The target is a polymerase nucleotidyl transferase domain-containing protein from Alphaproteobacteria, and the binder is a 64-residue minibinder.

Target sequence: MDAQTILAILRSHQAELTEAGVIHAGLFGSAARGESGPGSDIDIDILVEFAPGQPADVFAYAGLKAQVAALLPGRVDVIDRDAMRPAVRSRVLRDLQSAF

Starting binder: SLPLTREEARRALLAALREIYIDHVRAVNRNRGLYDPGFARRFLRDAEEDFEETRDLINRVYGQ

Computed backbone of the complex, before any changes:
Amino acid sequence: MDAQTILAILRSHQAELTEAGVIHAGLFGSAARGESGPGSDIDIDILVEFAPGQPADVFAYAGLKAQVAALLPGRVDVIDRDAMRPAVRSRVLRDLQSAF
Amino acid sequence: SLPLTREEARRALLAALREIYIDHVRAVNRNRGLYDPGFARRFLRDAEEDFEETRDLINRVYGQ
């Protein structure tokens, strides 16, 4: 599945993700660069930014991860933008392809 | 579609809760290099607290 298809799927479910507290979502990592690197263990990396006060708890976060994983093939990691190290976040944002 | 007894429901909920907690811990650790170390510790501590609170609630609602 290519990056454009992943982004289209995320966009088509924007309302549901917004209800879960996601205000921005995008693709980064090997999928965003057009291929998985040799020996990659992770297929799809999704970066999310949450509205203030979201997610309410770890179970809300787990529900979001399950929701995104159900839409996409392979192994999906959902990464909180605001939890990243500043230097890593800067690098990830350079590679980021935003869905919304 | 057989109804669960109260005790069966309690055990099923606790098992599901434990799996969610374990999956979260694994995901945080898998991505540790991306996260601020203080944030990662807070993620894991918040998850432990949420697990304990929810476990206690399940036991109060479905326990004796």
């Amino acid at each position: 599945m290519d990056a454009q298809t992943i982004l289209a799927i995320l966009r088509s479910h924007q309302a549901e993700l917004t209800e879960a507290g996601v205000i921005h979502a995008g693709l980064f990592g090997s999928a965003a660069r057009g291929e998985s690197g040799p020996g990659s263990d992770i297929d799809i990396d999704i970066l999310v930014e949450f509205a203030p006060g979201q997610p309410a708890d770890v179970f809300a976060y787990a529900g979001l991860k399950a929701q995104v994983a159900a839409l996409l093939p392979g192994r999906v990691d959902v990464i909180d933008r605001d939890a990243m190290r500043p230097a890593v976040r800067s690098r990830v944002l350079r590679d980021l392809q935003s869905a919304f | 579609s057989l109804p669960l007894t109260r005790e069966e429901a309690r055990r099923a909920l606790l098992a599901a809760l434990r799996e969610i907690y374990i999956d979260h811990v694994r995901a945080v650790n898998r991505n540790r290099g991306l996260y601020d170390p203080g944030f990662a510790r807070r993620f894991l501590r918040d998850a432990e607290e949420d697990f304990e609170e929810t476990r206690d609630l399940i036991n109060r609602v479905y326990g004796q």

Everything below, structures and verdicts alike, comes from computation: a prediction model's view of the interface sorts better from worse, and no laboratory assay has tested it.

The first variant carries three substitutions in the binder: Y35->F, A47->S and D50->L. Y35, in the loop between the two helices, packs against the target's I79 and A83, and its backbone hydrogen-bonds to the target's R85. On helix 2, A47 rests on V58, while the D50 side chain bonds to the backbone of V58 and also touches F59. The variant is a poorer predicted binder, so the start remains the best design so far. Its modelled pose is too uncertain to read new contacts from, and the three changes cannot be separated.

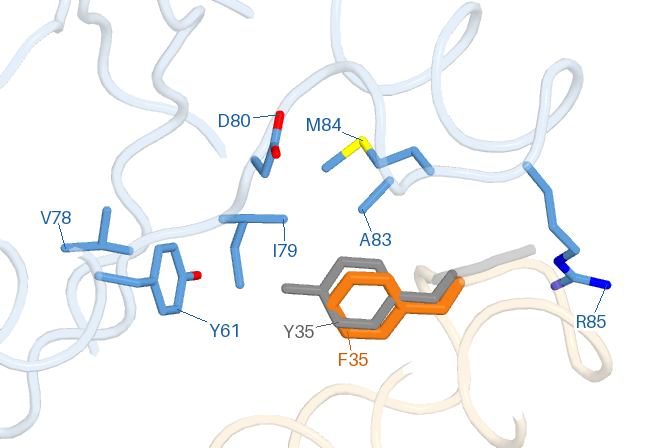
Y35->F beside the target's Y61, I79, A83 and R85, with the old side chain gray, the new one orange and the target's residues blue. Throughout, dashed lines are the polar contacts of just the one model drawn; the text follows the consensus of the predictions, so the two can differ.

The next variant combines Y35->H, D36->R and F43->L. Besides the Y35 contacts just described, it alters loop residue D36, whose backbone pairs with the backbone of the target's A83, and helix 2 residue F43, which packs on A83. Predicted affinity is lower, and the starting design stays in place. The pose is again unreliable. One possible factor is charge: D36->R puts a positive side chain in a region where the target already has R85.

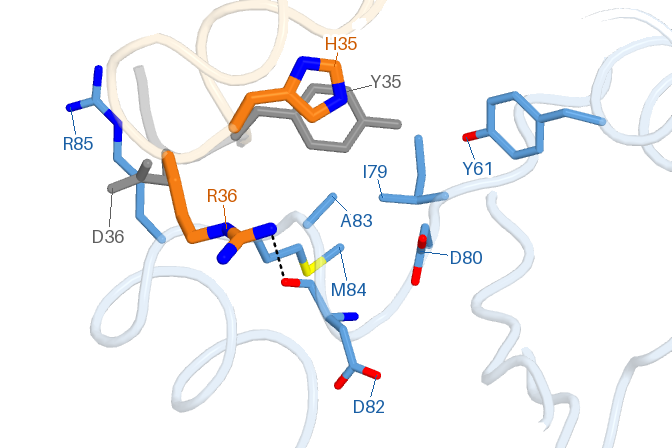
Y35->H and D36->R near the target's I79, D82, A83 and R85.

Now Y35->L is paired with D50->S, at two positions whose contacts are already familiar. This variant is predicted to strengthen binding and becomes the best design so far. L35 still packs on the target's A83 and keeps its backbone bond to R85, though it gives up I79; S50 keeps F59 but loses V58. Elsewhere, the binder's D23 gains a salt bridge with K65, and H24 now bonds to the backbone of V58 and touches A62. Perhaps a compact, greasy leucine suits the loop better than an aromatic ring, but the pair shares the credit.

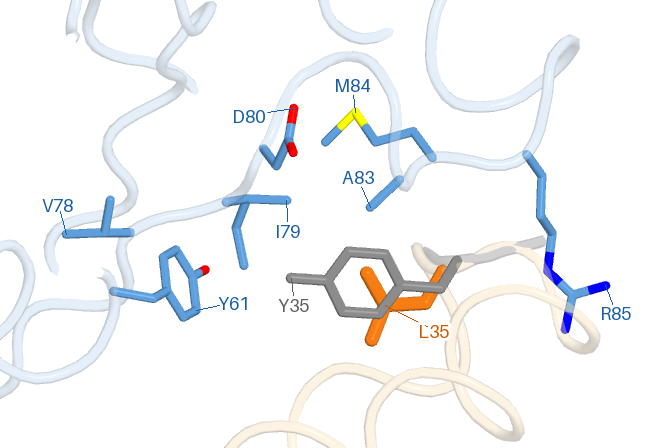
Y35->L near the target's I79, A83, M84 and R85.

A single substitution follows, L35->N, at the loop position that now packs on A83 and bonds through its backbone to R85. The change is computed to be strongly unfavorable, and L35 is retained. No trustworthy pose emerges, so the new contacts are unknown. Because this is the only change, the loss belongs to it; a likely reason is that asparagine puts a polar group where leucine offers a hydrophobic one.

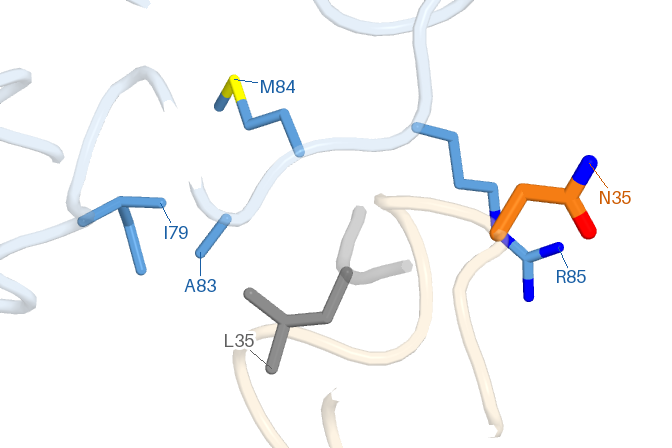
L35->N, laid onto the earlier design's pose, near the target's I79, A83, M84 and R85.

On helix 1, A27->F changes a small residue that only grazes the target's K65. The variant comes out ahead in the prediction and is carried forward. F27 now packs on the target's Y61, K65 and I79. The natural inference is that the larger aromatic side chain covers hydrophobic surface that alanine is too short to reach.

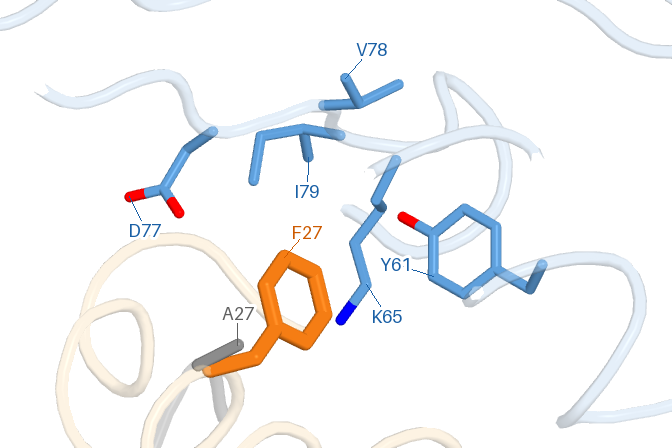
A27->F near the target's Y61, K65, D77 and I79.

The next variant has F27->I, R32->E and F39->L. F27 makes the contacts just listed; R32, also on helix 1, bonds through its backbone to the target's R85; and F39, on helix 2, packs on A83. Binding is predicted to weaken greatly, so all three original residues stay. With no dependable pose, the contacts cannot say which substitution does the harm. Two of them shrink an aromatic side chain to an aliphatic one, which may cost contact area.

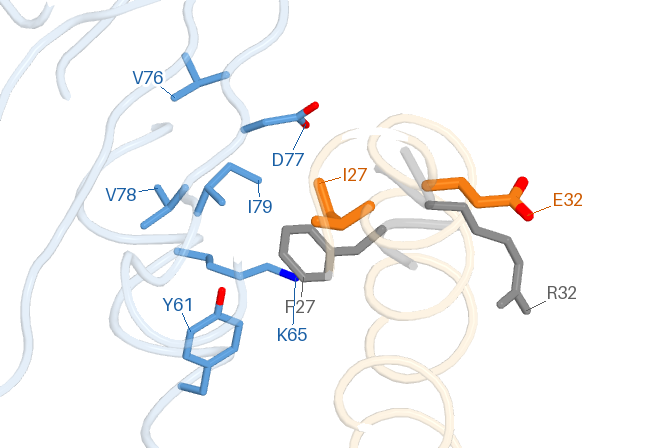
F27->I and R32->E near the target's Y61, K65, D77 and I79.

S50->V returns to helix 2, where S50 packs on the target's F59. In the prediction this variant is level with the best design so far, which is kept. V50 touches both V58 and F59, as a larger hydrophobic side chain might, but the salt bridge between the binder's D23 and the target's K65 disappears. The contacts alone don't show whether these two changes offset each other.

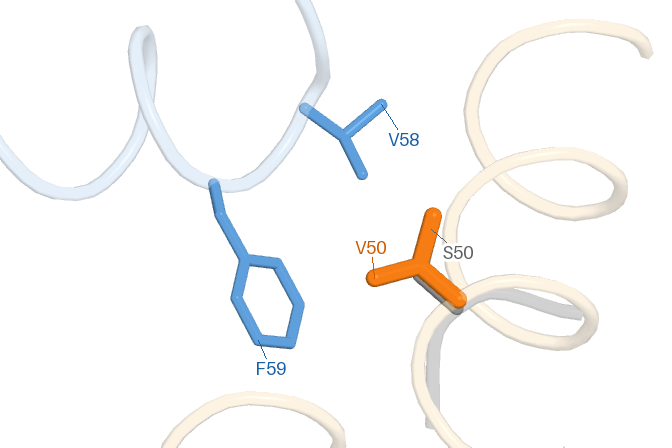
S50->V near the target's V58 and F59.

N31->A tests a helix 1 residue whose side chain hydrogen-bonds to the target's D77 and packs on I79. It is a far poorer predicted binder, and N31 stays. The new pose is not reliable enough to interpret, but the substitution stands alone, so the loss is its own. Alanine has no polar side-chain group with which to bond to D77, which probably matters here.

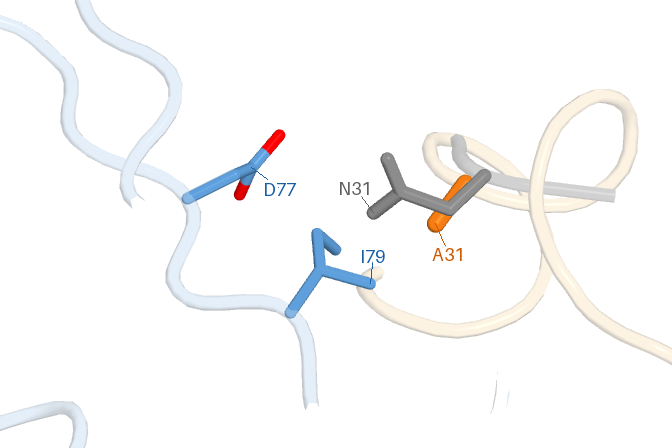
N31->A near the target's D77 and I79.

F39->W enlarges an aromatic residue on helix 2 that packs on the target's A83. Predicted affinity is higher, and W39 joins the best design so far. The new side chain keeps A83 and adds Y61. Tryptophan's greater aromatic surface plausibly accounts for the extra contact and the gain.

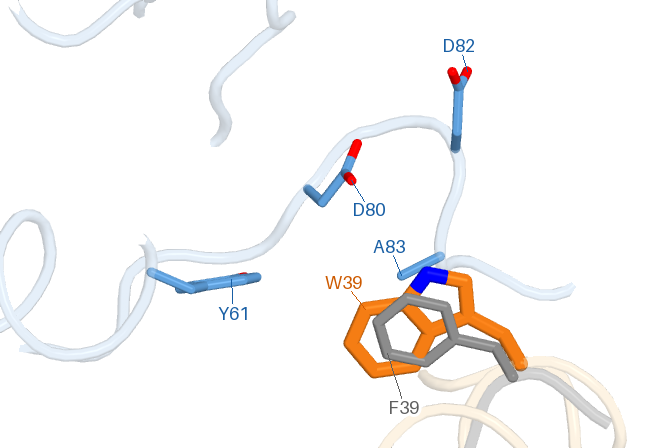
F39->W near the target's Y61, D80, D82 and A83.

Three substitutions come next at positions without steady target contact: P3->A near the binder's start, and R45->K and E53->R on helix 2. The prediction registers no real difference, and the previous residues are kept. None of the new side chains finds a steady contact either. Distance from the target is the simplest explanation, even for E53->R, which reverses a charge.

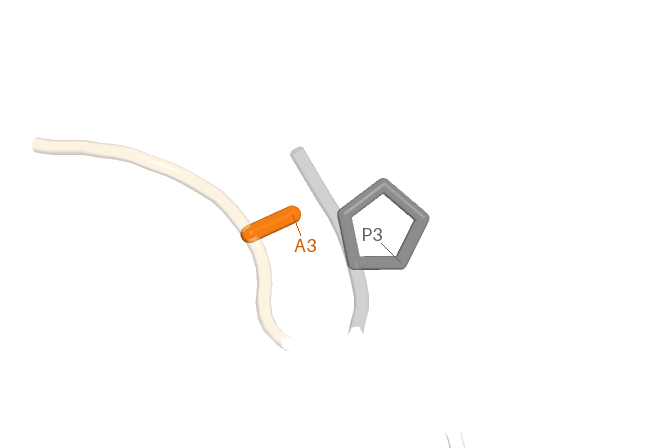
P3->A, with no target residue close enough to be drawn.

I20->F puts a ring on helix 1 in place of an aliphatic side chain that packs on the target's F59. The result is computed to be about even, so I20 remains. F20 reaches V58, F59 and A62, yet the binder's L17 loses F59 and H24 loses A62. The bulkier residue may simply take over surface its neighbors were already covering.

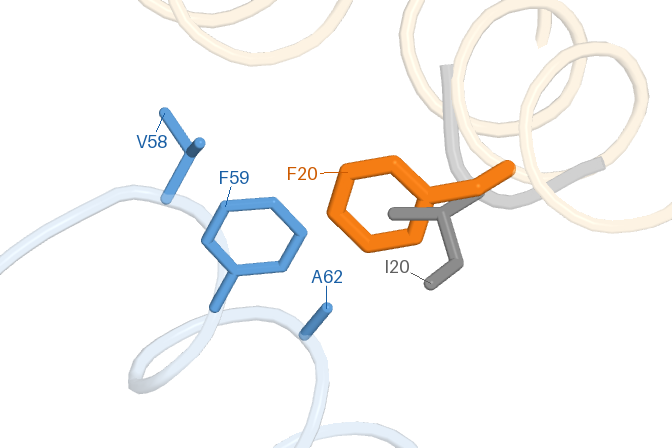
I20->F near the target's V58, F59 and A62.

The following variant joins H24->W, F27->Y and A47->G. H24, on helix 1, packs on the target's V58 and A62; F27 covers Y61, K65 and I79; and A47, on helix 2, only grazes V58. The combination is predicted to weaken binding severely and is dropped. Y27 keeps its predecessor's packing and adds hydrogen bonds, one to Y61 and one from its side chain to the backbone of V78. W24 keeps only V58, G47 still grazes that residue, and the binder's F51 gains F59 as S50 loses it. These contacts do not explain so large a drop, a reminder that more hydrogen bonds need not mean a better design.

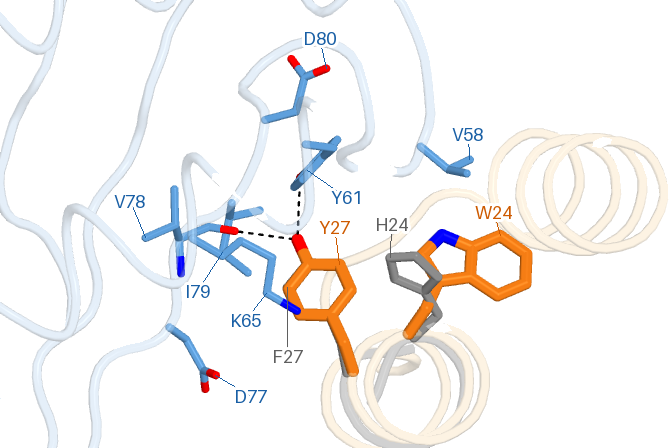
F27->Y and H24->W near the target's V58, Y61, K65 and V78.

F27->E and L35->I are now made together, altering the helix 1 aromatic and the loop leucine. The variant falls far behind in the prediction, and F27 and L35 stay. E27 forms a salt bridge with the target's K65 but loses Y61 and I79; I35 keeps its backbone bond to R85 but no longer packs on A83. A likely reading is that one new charge pair does not repay the lost hydrophobic contact, though the two changes cannot be told apart.

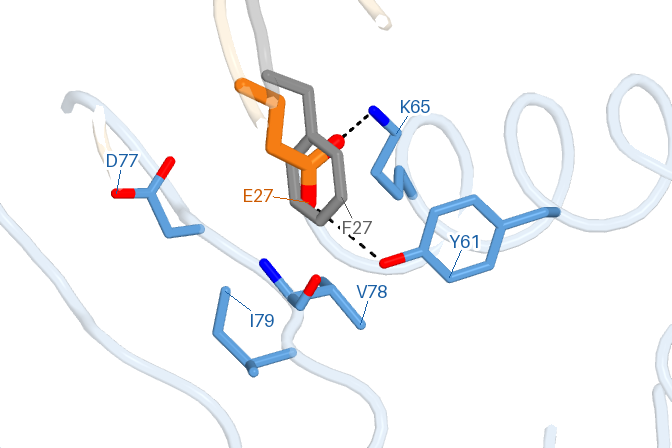
F27->E near the target's Y61, K65, D77 and I79.

F27->S is combined with D36->S, in the loop where D36 pairs backbone to backbone with the target's A83. The pair is computed to be unfavorable, so neither serine is adopted here. S27 merely grazes K65 and D77, whereas S36 preserves the backbone pairing. The binder's R32 also loses its backbone bond to R85, and L34 loses I79. Serine's small, polar side chain probably cannot replace the surface phenylalanine covers, but a contribution from S36 cannot be excluded.

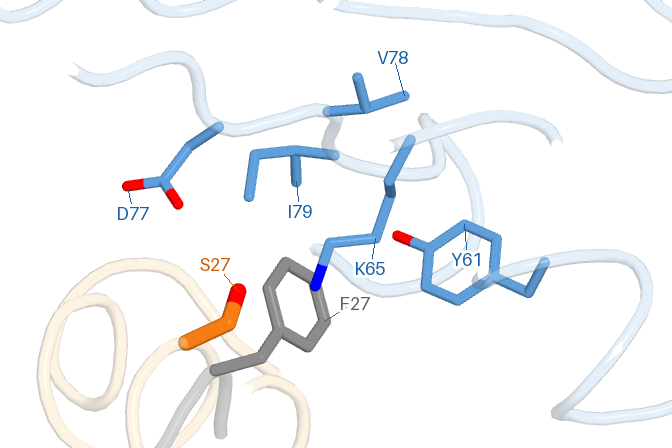
F27->S near the target's Y61, K65, D77 and I79.

D23->E lengthens an acidic side chain on helix 1 that forms a salt bridge with the target's K65. The two designs are predicted to bind about equally well, and D23 is kept. E23 has no steady target contact, and the binder's H24 loses A62. With the salt bridge gone at no clear cost, this charge pair seems to add little to the prediction.

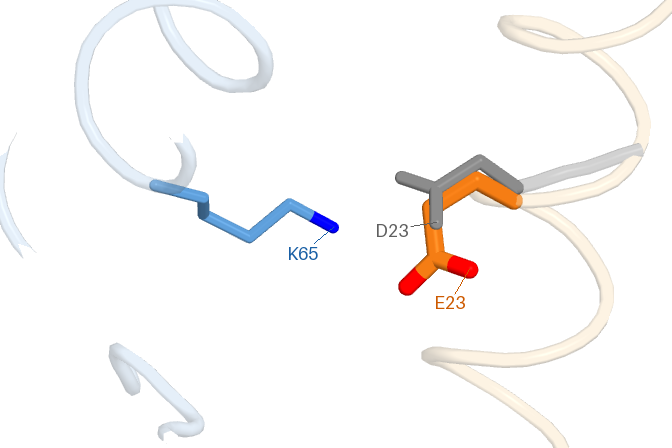
D23->E near the target's K65.

The next variant brings together H24->T, D36->S and F43->Y. H24 packs on the target's V58 and A62, D36 holds its backbone pairing with A83, and F43 now packs on V58 and Y61. This is a better predicted binder, and all three substitutions are carried forward. Y43 retains both contacts and adds a hydrogen bond to K65; S36 keeps the backbone pairing and touches R85; T24 only grazes V58. The binder's A47 gains V58, while F27 loses Y61. Tyrosine's added polar group may help, but the improvement belongs to the trio.

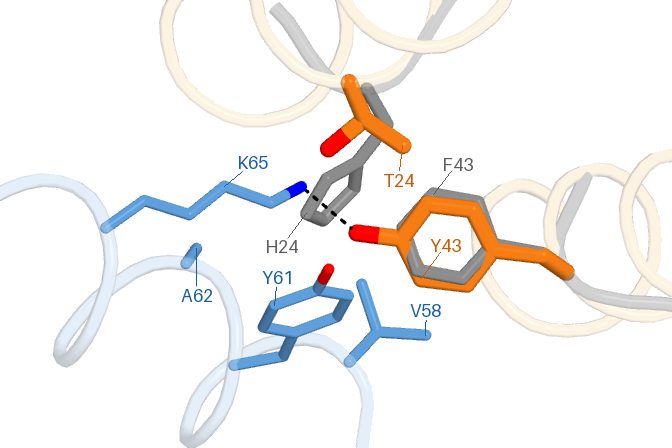
F43->Y and H24->T near the target's V58, Y61, A62 and K65.

I20->V, L34->G and L35->K change three hydrophobic residues at once. I20 packs on the target's F59; L34, at the end of helix 1, packs on F28, I79 and V88 and pairs through its backbone with R85; L35 packs on A83 and also bonds through its backbone to R85. Predicted affinity is much lower, and the best design so far is unchanged. The pose is too uncertain to trust. Lost hydrophobic surface is a reasonable suspect, with no way to divide the blame.

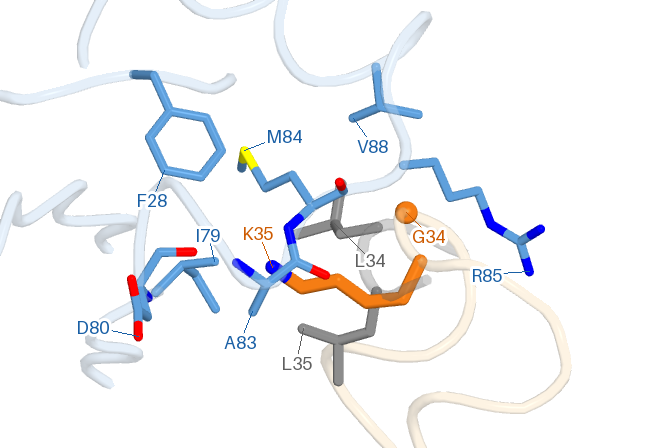
L34->G and L35->K, laid onto the earlier design's pose, near the target's F28, I79, A83, R85 and V88.

L35->Y, made alone, restores the starting residue at the loop position that packs on A83. The prediction puts it far behind, and L35 stays. Its contacts cannot be read with confidence, but the comparison isolates the residue: in this context leucine is strongly preferred to tyrosine, perhaps because the larger ring fits poorly.

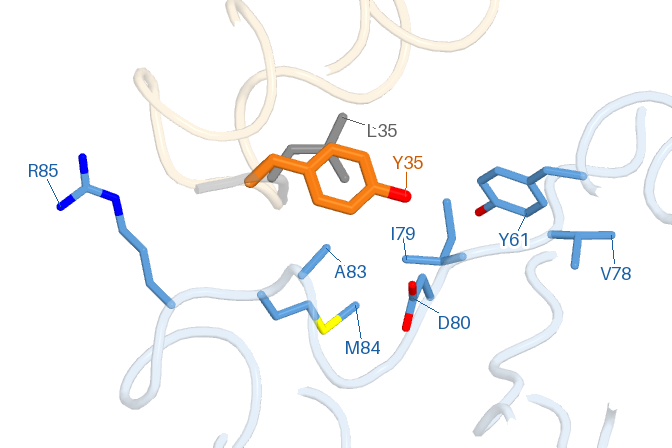
L35->Y near the target's Y61, I79, A83 and R85.

Finally, N31->E, G33->A and D46->T are combined. N31 bonds to the target's D77 and packs on I79; G33, on helix 1, bonds through its backbone to R85; and D46, on helix 2, grazes V58. The variant is predicted to bind far more weakly and is not carried forward. E31 sits near the like-charged D45 and D77, A33 keeps its backbone bond, and T46 packs on V58. The binder's R30 no longer packs on R75, and L34 loses I79. Repulsion between E31 and the target's acidic residues is a plausible cause, though not an isolated one.

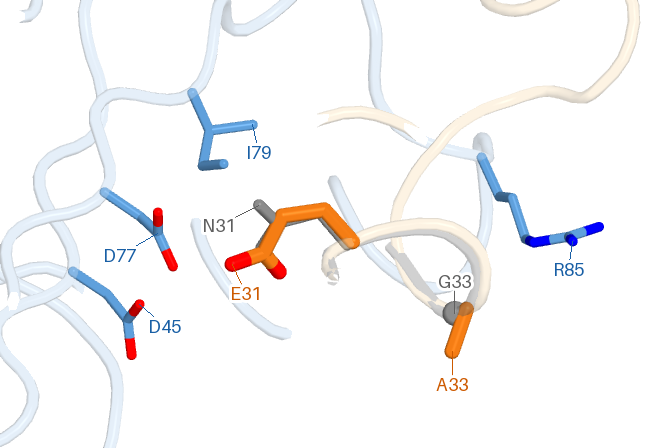
N31->E and G33->A near the target's D45, D77, I79 and R85.

The overall best is therefore the design carrying L35, S50, F27, W39, T24, S36 and Y43, and it is predicted to bind far better than the start.

Final binder: SLPLTREEARRALLAALREIYIDTVRFVNRNRGLLSPGWARRYLRDAEESFEETRDLINRVYGQ

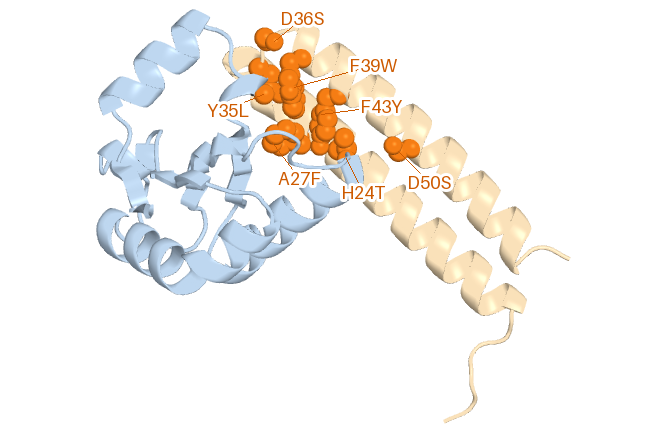
The whole final complex, with the target pale blue, the binder pale orange and the side chains that differ from the start shown as orange spheres.

Taken together, the predictions favor a binder that lays hydrophobic side chains across this target and places a few polar groups precisely. Position 35 wants leucine: asparagine and tyrosine each fail there alone, and every other replacement tried comes in a losing combination. Position 27 favors phenylalanine over alanine, packing beside the target's K65 and I79; isoleucine, tyrosine, glutamate and serine appear only in losing groups, so their individual costs remain uncertain. At position 39, tryptophan is preferred to phenylalanine. Position 31 needs asparagine, or at least something better than alanine, to meet D77; an acidic residue there looks risky. L17 and I20 cover F59, and enlarging I20 brings no gain. L34 joins the hydrophobic contact around F28, I79 and V88, although its importance is never tested alone.

Other lessons are softer. Tyrosine at 43, serine at 36 and threonine at 24 do well together, but their separate effects are unknown. Position 50 tolerates serine or valine, and the salt bridge from D23 to K65 appears dispensable. The main things to avoid are polar or bulky aromatic replacements for L35, loss of the N31 side chain's bond to D77, and the assumption that a new salt bridge or hydrogen bond will make up for lost packing.